A binder for this site on the UVR domain-containing protein from Verrucomicrobiota faces a mixed chemical problem. The surface is mostly helical, and its aliphatic side chains lie among charged and polar ones. Covering the nonpolar groups is favorable, but any charge buried along with them loses water and needs a partner in return. The binder examined here is a nanobody (VHH).

Target sequence: MKSAYELAMERMGEDGGSKPLTDVQKEKIAQVDSKYRAKIAERKIFLDKSLSEAIEKQDLEEAEKIRHQLADETVRLEEKAETEKEKVRNS

Starting nanobody sequence: QVQLQESGGGLVQPGGSLRLSCAASGSIDDADDAGWYRQAPGKQREPVAISYSNGLTAYAEPVKGRFTISRDNAQNKVYLQMNSLKPEDTAVYYCWLWQGENLKDSWGQGTQVTVSS

Co-folded model of the target and the binder:
């Protein structure tokens, strides 16, 4: 059974240098993650159709162009998610 | 992530052959795409040959009929057989892996292939 001290330290921080997140902040961060995972999933579904068509035609250049687009959009959406989460952490 | 290491590069005369091998530090999943890119001096990195997870392969136009990609997922290996090599094939060749579930690629360090008299 964890002591009251150990429970308090777990609440205070997993990152070793920041104040602990409140329950409200944790919920908002989870909502941001869910929002951006859904956006990434929507883009993947749309682009995967075009990618599959290019692969079936063995069109290497087009397939890799679409793959690069998907990777770039995913990175941009992940960056936006981190930016929104950081705003929550700093509120 | 998966680390990739190429081998089999070197110096070869025009018309010769080389077999490149790529070893992955982690598992290559049946759902992954795997292949080879190359970068010649002063040029951008370009795809050469890709083995897609659906079983199809595709080749860049300049290498069709001369290069053959194969993969051995059980041994976490990808191969590129290069026949009828030309000076234009001179480049650093990079092993490449795409993990579609993670939307991530991995790159090897590259192996030099030089085709010269």
């Amino acid at each position: 059974m964890k002591s009251a001290y150990e429970l308090a330290m777990e609440r205070m921080g997993e990152d070793g240098g920041s104040k602990p997140l409140t329950d409200v902040q944790k919920e908002k961060i989870a909502q941001v993650d869910s929002k951006y995972r859904a956006k990434i999933a929507e883009r993947k579904i749309f682009l995967d159709k075009s990618l599959s068509e290019a692969i079936e035609k063995q069109d290497l250049e087009e397939a890799e162009k679409i793959r690069h687009q998907l990777a770039d959009e995913t990175v941009r959406l992940e960056e936006k998610a981190e930016t929104e989460k950081e705003k929550v952490r700093n509120s | 992530q998966v680390q990739l290491q190429e081998s089999g590069g070197g110096l070869v005369q025009p018309g010769g052959s080389l077999r490149l091998s790529c070893a992955a530090s982690g598992s290559i999943d049946d759902a992954d795409d795997a292949g080879w890119y190359r970068q010649a001096p002063g040029k951008q990195r370009e795809p050469v040959a890709i083995s897609y997870s659906n079983g199809l392969t595709a080749y860049a136009e300049p290498v069709k009929g001369r290069f053959t990609i194969s993969r051995d997922n059980a041994q976490n290996k990808v191969y590129l057989q290069m026949n009828s090599l030309k000076p234009e094939d001179t480049a650093v060749y990079y092993c490449w892996l795409w993990q579609g579930e993670n939307l991530k690629d991995s790159w090897g360090q590259g192996t030099q292939v030089t085709v010269s008299s």

All structures and outcomes described here come from computation, and none from experiment. Residues are numbered sequentially along each chain, not by an antibody scheme.

In the starting model, the nanobody's CDR2 lies against target I55, E56, Q58, L60 and E64, with framework residues Y37 and P47 alongside. D33 of CDR1 pairs with target R67, while CDR3 covers target K44, R67, L70, A71 and T74. Each round makes substitutions in the parent, meaning the best nanobody design so far.

## Round 1: Y52->F + A58->V

The Y52->F + A58->V variant is predicted to be an impaired binder. In the parent's CDR2, Y52 rests on target I55 and hydrogen bonds to target E64, while A58 touches target Q58 and L60. The variant cannot be placed reliably on the target, so its contacts are unknown. Phenylalanine lacks the hydroxyl for that hydrogen bond, and valine adds a branch close to the backbone. Either could be responsible, and neither is kept.

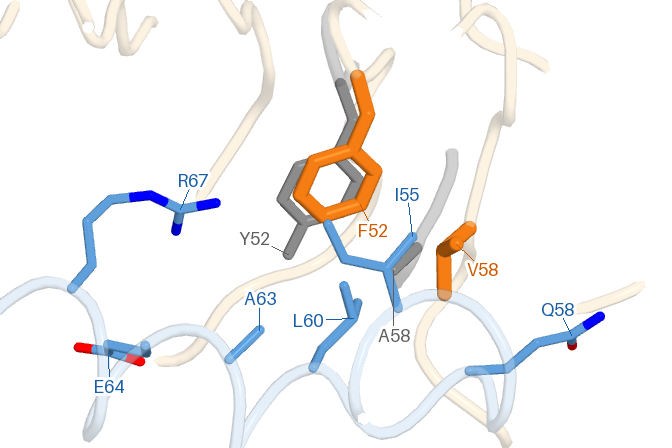
Y52->F + A58->V near target I55, Q58, L60 and E64, with old side chains in gray, new ones in orange and target residues in blue. Dashes in these pictures mark polar contacts in a single prediction; the text goes by what most predictions agree on, which may be fewer bonds.

## Round 2: D33->E

Relative to the parent, D33->E is predicted to bind worse. D33 in CDR1 lies against target R67 and forms a salt bridge with it, whereas the variant has no dependable bound structure. Glutamate keeps the charge but adds a methylene, which suggests that the placement of the carboxylate matters. Aspartate stays.

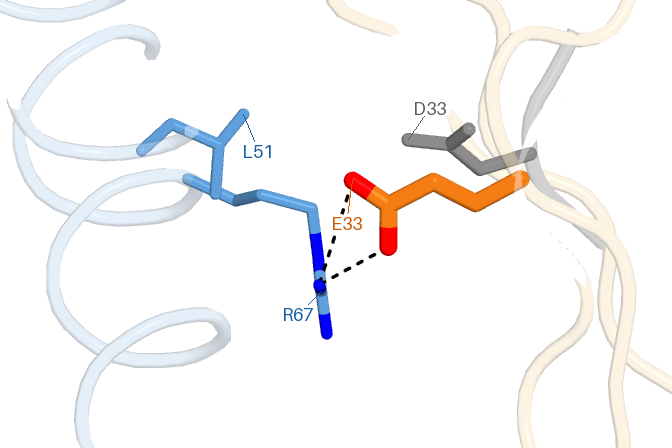
D33->E with target L51 and R67.

## Round 3: A58->L

In the A58->L variant, the modelled interaction with the target is strengthened. Alanine at this CDR2 position meets target Q58 and L60, and leucine keeps those contacts while extending to target I55. Hydrogen bonds from binder N54 to target E56 and from the binder T57 backbone to target Q58 disappear. Fuller coverage of the nonpolar patch appears to outweigh them, perhaps because water readily replaces exposed hydrogen bonds. This variant becomes the parent.

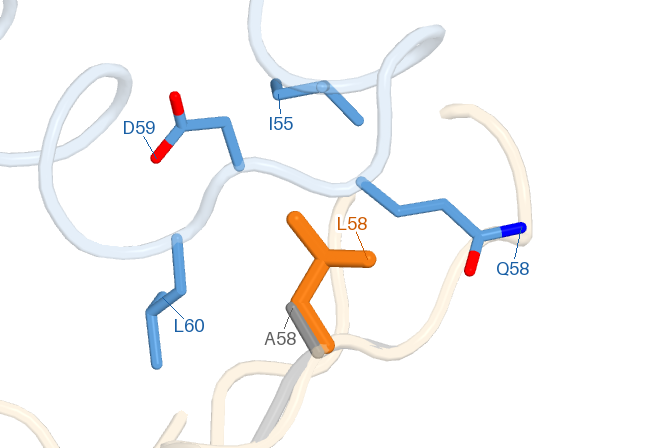
A58->L with target I55, Q58, D59 and L60.

## Round 4: I50->Y

The call for I50->Y is that predicted binding is sharply down. I50 in CDR2 sits against target L60 and E64, and with tyrosine there no credible complex emerges. A long, rigid aromatic side chain probably cannot fit the space that isoleucine occupies. The parent is unchanged.

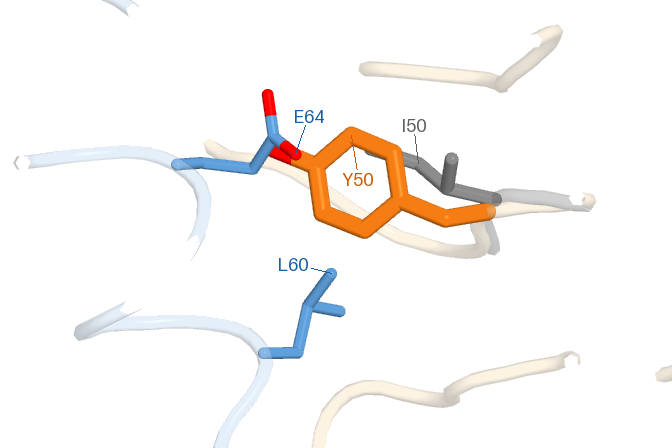
I50->Y laid onto the earlier design's pose, with target L60 and E64.

## Round 5: W98->F

For the W98->F variant, we expect stronger binding than the parent's. Tryptophan at this CDR3 position contacts target R67 and A71. Phenylalanine retains both and also reaches target L70, while binder Y52 gains contact with target L51. The smaller ring may settle more closely against the helix, on the nonpolar surface formed by leucine, alanine and the arginine's hydrocarbon stem. F98 is carried forward with L58.

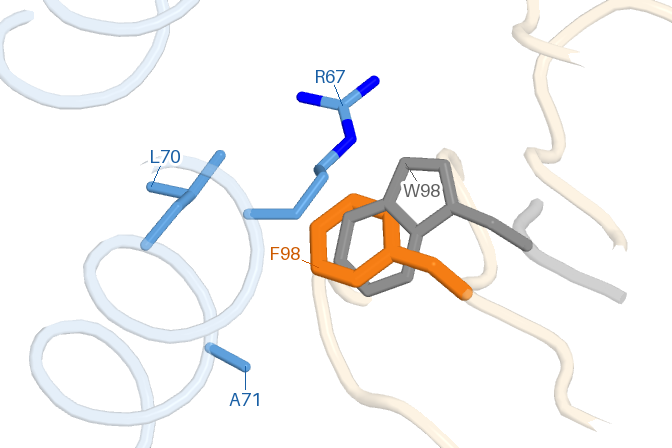
W98->F with target R67, L70 and A71.

## Round 6: Y59->F

Y59->F is expected to leave binding about as it is. Either ring at this CDR2 position only grazes target L60, so the hydroxyl seems to contribute little to the interface. The parent keeps Y59.

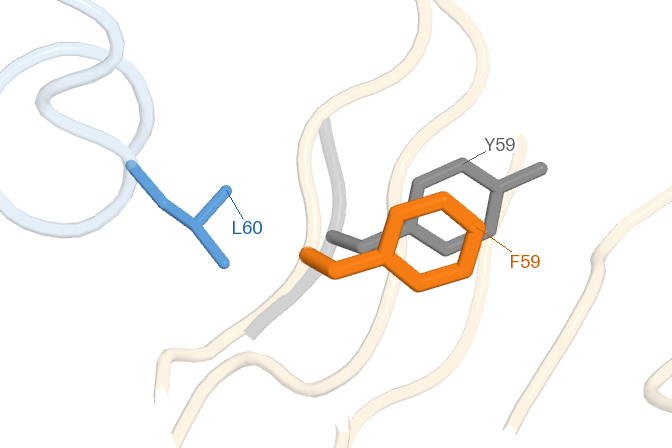
Y59->F with target L60.

## Round 7: N54->T

The computed verdict on N54->T is a roughly equivalent binder. N54 in CDR2 has only a glancing contact with target I55, and threonine makes no persistent contact at all. The asparagine's hydrogen bond has been absent since round 3, so there is probably little left to lose. The substitution is not adopted.

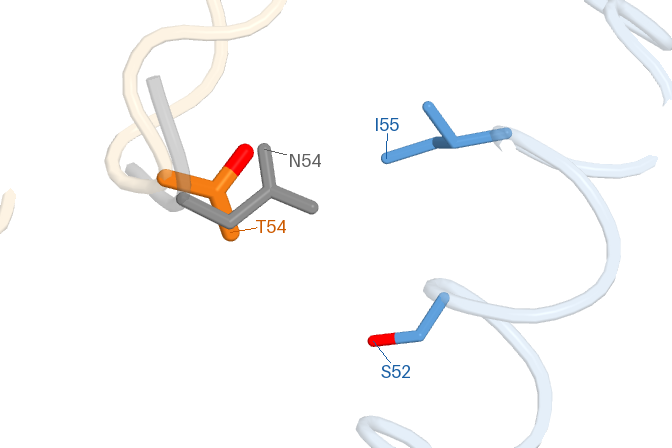
N54->T with target S52 and I55.

## Round 8: L103->V

Compared with the parent, L103->V is predicted to bind worse. Valine at this CDR3 position touches target K44, L70 and T74, just as leucine does. The losses appear elsewhere: binder F98 leaves target L70 and A71, and binder Y52 leaves target L51. Branching next to the backbone may alter how the loop sits, disturbing other residues while its own partners stay the same. L103 is retained.

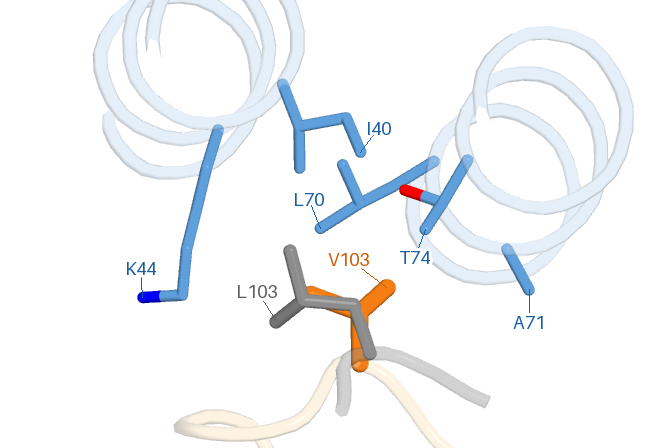
L103->V with target I40, K44, L70, A71 and T74.

## Round 9: I50->Y

When I50->Y is made in the parent that now carries F98, the modelled interaction is greatly weakened. Isoleucine's packing against target L60 and E64 again gives way to a complex too uncertain to interpret. The agreement with round 4 points to a local problem of fit, whichever ring occupies binder position 98. The variant is discarded.

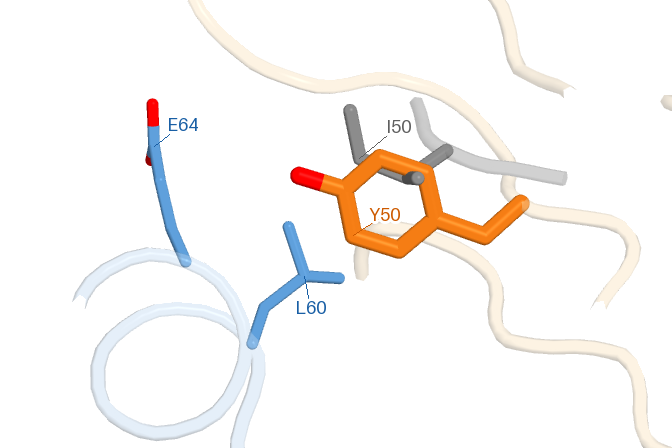
I50->Y with target L60 and E64.

## Round 10: I50->V

For I50->V, predicted binding is essentially flat. Valine preserves the contacts with target L60 and E64, although binder Y52 loses touch with target L51. Together with the tyrosine results, this suggests that the position accepts a slightly smaller aliphatic group far more readily than a bulky ring. With no clear gain, I50 stays.

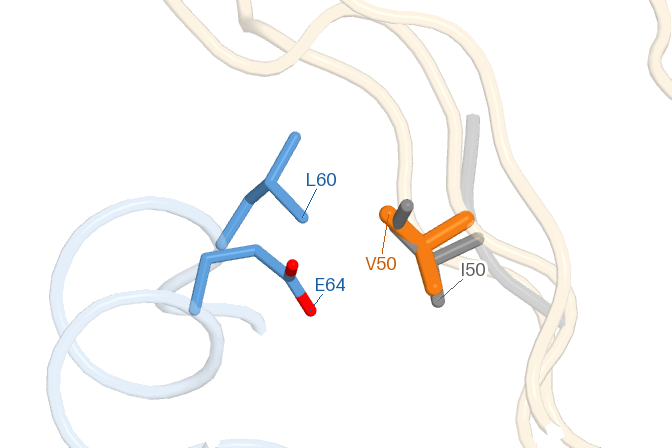
I50->V with target L60 and E64.

## Round 11: F98->Y

We expect the F98->Y variant to bind more weakly than the parent. Phenylalanine spans target R67, L70 and A71, but tyrosine holds only the arginine. Binder Y37 loses a hydrogen bond that it makes to target H68 in the parent, and binder Y52 exchanges target L51 for L60. The added hydroxyl is probably hard to accommodate against a nonpolar surface and displaces the ring. F98 remains.

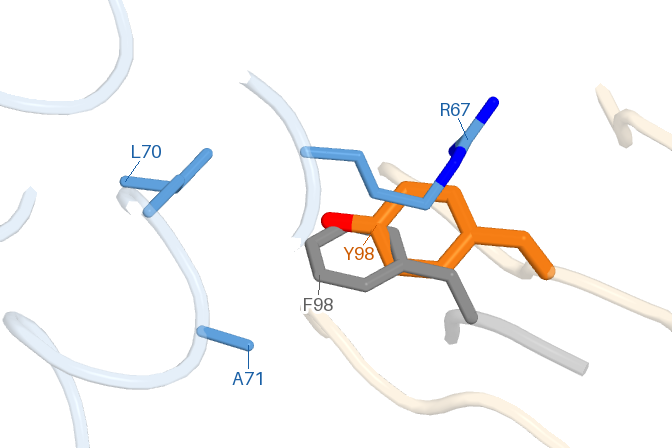
F98->Y with target R67, L70 and A71.

## Round 12: L58->A + L103->T

L58->A + L103->T is expected to weaken binding severely. In CDR2, alanine keeps target L60 but no longer reaches target I55 or Q58. In CDR3, threonine has no stable contact where leucine meets target K44, L70 and T74. Binder Y37 also loses its hydrogen bond to target H68, and binder Y52 and F98 part from target L51 and L70, respectively. Packing thus erodes at both ends of the interface, although the cost cannot be apportioned between the substitutions. Both leucines are kept.

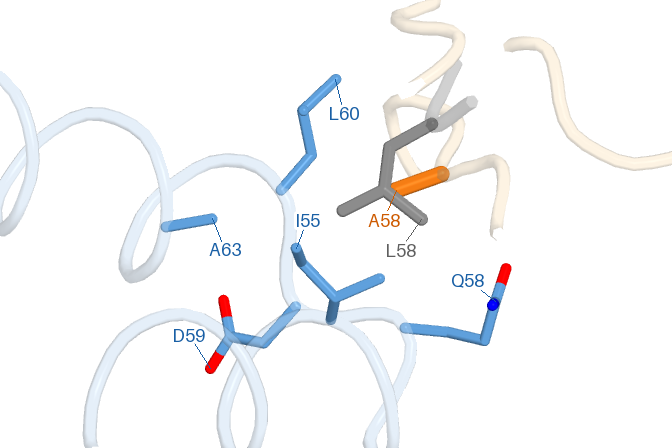
L58->A with target I55, Q58, L60 and A63.

## Round 13: F98->Q

F98->Q gives a binder that is predicted to be badly impaired. Glutamine stays on target R67 but gives up target L70 and A71. The polar network also rearranges: target R67 loses its salt bridge with binder D33, forming one with binder D105 and a hydrogen bond with binder Y37. That tyrosine releases target H68, and binder Y52 leaves target L51. The new polar pairs apparently do not make up for these losses, which supports a preference for a nonpolar ring here. The parent stands.

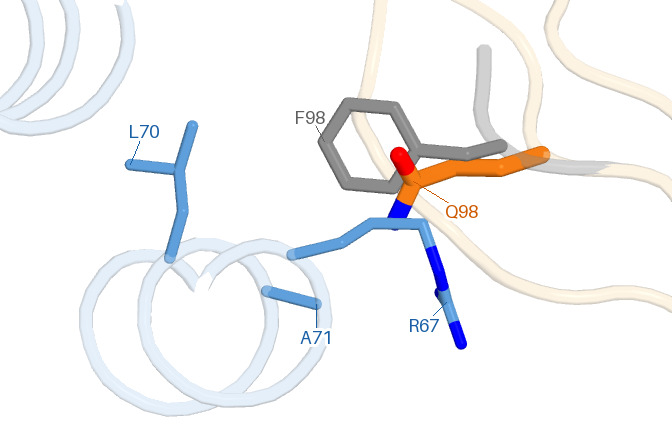
F98->Q with target R67, L70 and A71.

## Round 14: Y52->H + F98->P

Relative to the parent, Y52->H + F98->P is predicted to bind far worse. In the parent, Y52 lies on target L51 and I55 and hydrogen bonds to target E64, while F98 covers target R67, L70 and A71. The variant yields no trustworthy arrangement for comparison. Histidine has a shorter reach than tyrosine, and proline removes the aromatic surface while constraining the CDR3 backbone, so either or both could account for the result. Neither is carried forward.

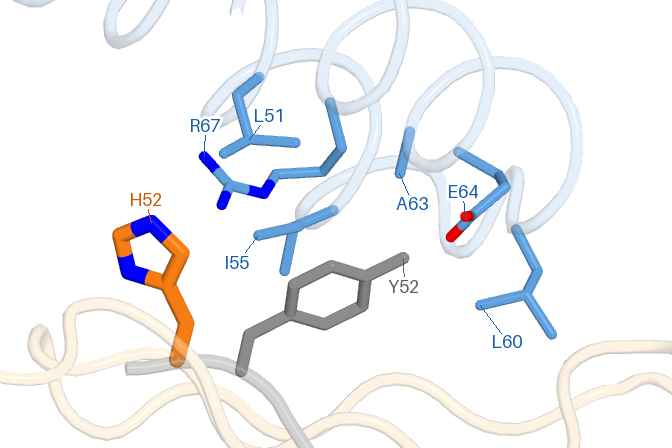
Y52->H with target L51, I55, L60 and E64.

## Round 15: D33->K

The prediction for D33->K is that binding falls steeply. The substitution removes the carboxylate that pairs with target R67, and the modelling no longer settles on a bound structure. Lysine would put a longer, positively charged side chain beside the arginine, so repulsion is a likely cause. Read with round 2, this suggests that both charge and length matter. D33 is retained.

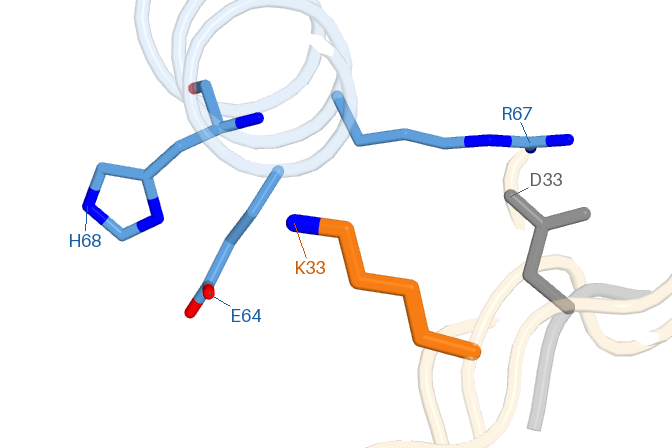
D33->K with target E64, R67 and H68.

## Round 16: L56->N + D105->E

In the L56->N + D105->E variant, the computed interaction is greatly strengthened. Asparagine in CDR2 rests on target I55, as leucine does. In CDR3, D105 scarcely reaches target H68, whereas the longer glutamate hydrogen bonds to it and lies against target A71. New packing also appears between binder Y37 and target H68, binder W96 and target E64, and binder K104 and target V75.

The predicted gain comes even though E105 sits near the like charge of target D72. The contacts suggest that glutamate's extra reach helps, but neither substitution is tested alone, so the credit belongs to the pair. Both enter the parent.

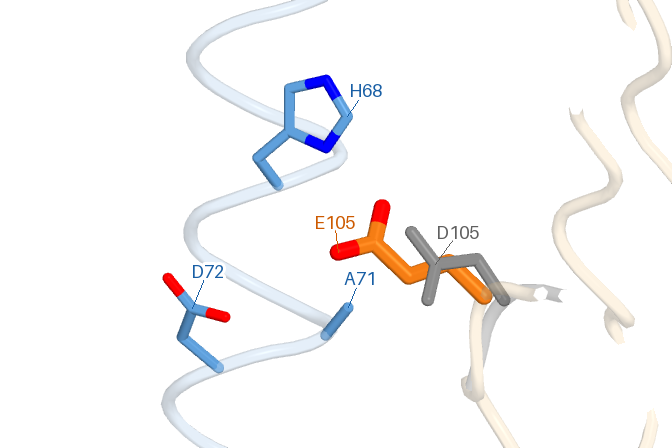
D105->E with target H68, A71 and D72.

## Round 17: L58->V

For L58->V, we expect weaker binding than the parent's. Valine maintains contact with target Q58 and L60 but falls short of target I55, the same pattern that alanine shows in the starting design. Nonpolar character alone therefore seems insufficient without leucine's length. L58 stays.

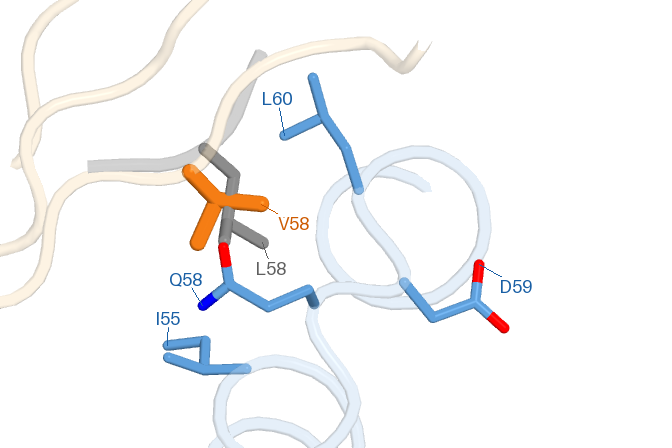
L58->V with target I55, Q58, D59 and L60.

## Round 18: L103->A

L103->A is expected to leave binding largely unchanged. Alanine loses target K44 but still touches target L70 and T74, and it adds a backbone hydrogen bond to that threonine. Binder K104 shifts its packing from target V75 to E78, and binder Y37 no longer packs against target H68.

The new hydrogen bond may offset the lost bulk. Since alanine is tolerated, valine's cost in round 8 may reflect its branching more than its size, although the parents differ. The substitution is not adopted.

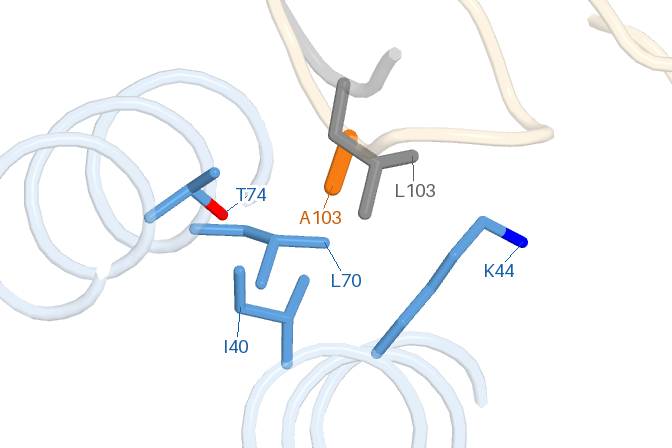
L103->A with target I40, K44, L70 and T74.

## The resulting design and the preferences of the site

The best design overall is the parent established in round 16. It carries L56->N + A58->L + W98->F + D105->E, has a confidently modelled interface and is predicted to bind far better than the starting nanobody.

Final sequence: QVQLQESGGGLVQPGGSLRLSCAASGSIDDADDAGWYRQAPGKQREPVAISYSNGNTLYAEPVKGRFTISRDNAQNKVYLQMNSLKPEDTAVYYCWLFQGENLKESWGQGTQVTVSS

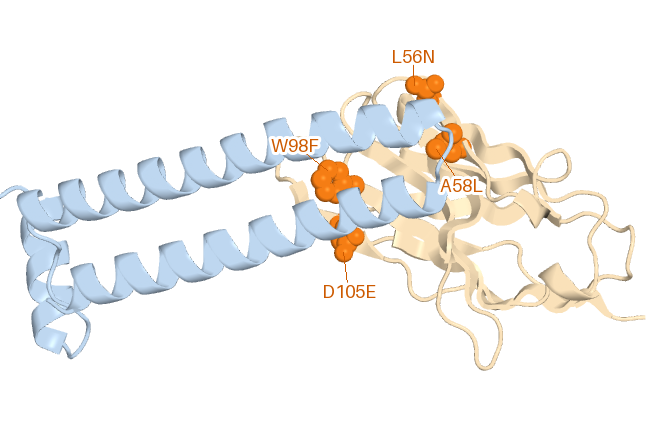
The whole final complex, with the target in pale blue, the binder in pale orange and the side chains that differ from the start as orange spheres.

The predictions favor closely fitted nonpolar side chains on the target's hydrophobic patches. Around target I55 and L60, they favor leucine at binder position 58, long enough to span the patch, and a compact isoleucine or valine at position 50. Against target R67, L70 and A71, they favor phenylalanine at binder position 98 over larger or more polar alternatives. Leucine at binder position 103 extends the packing to target K44 and T74, though alanine is predicted to do about as well in the final background.

Between these patches, the favored design supplies well-placed polar partners. A short acid at binder position 33 pairs with target R67, and binder Y37 and Y52 hydrogen bond to target E64, although neither tyrosine is tested on its own. Glutamate at binder position 105 reaches target H68 and is favored in combination with asparagine at position 56. Peripheral binder positions 54 and 59 appear indifferent to the mild changes tried.

The predictions argue against tyrosine at binder position 50, a shorter side chain at 58, added polarity at 98, and a longer or positive side chain at 33. More tentatively, they disfavor branching next to the backbone at 103.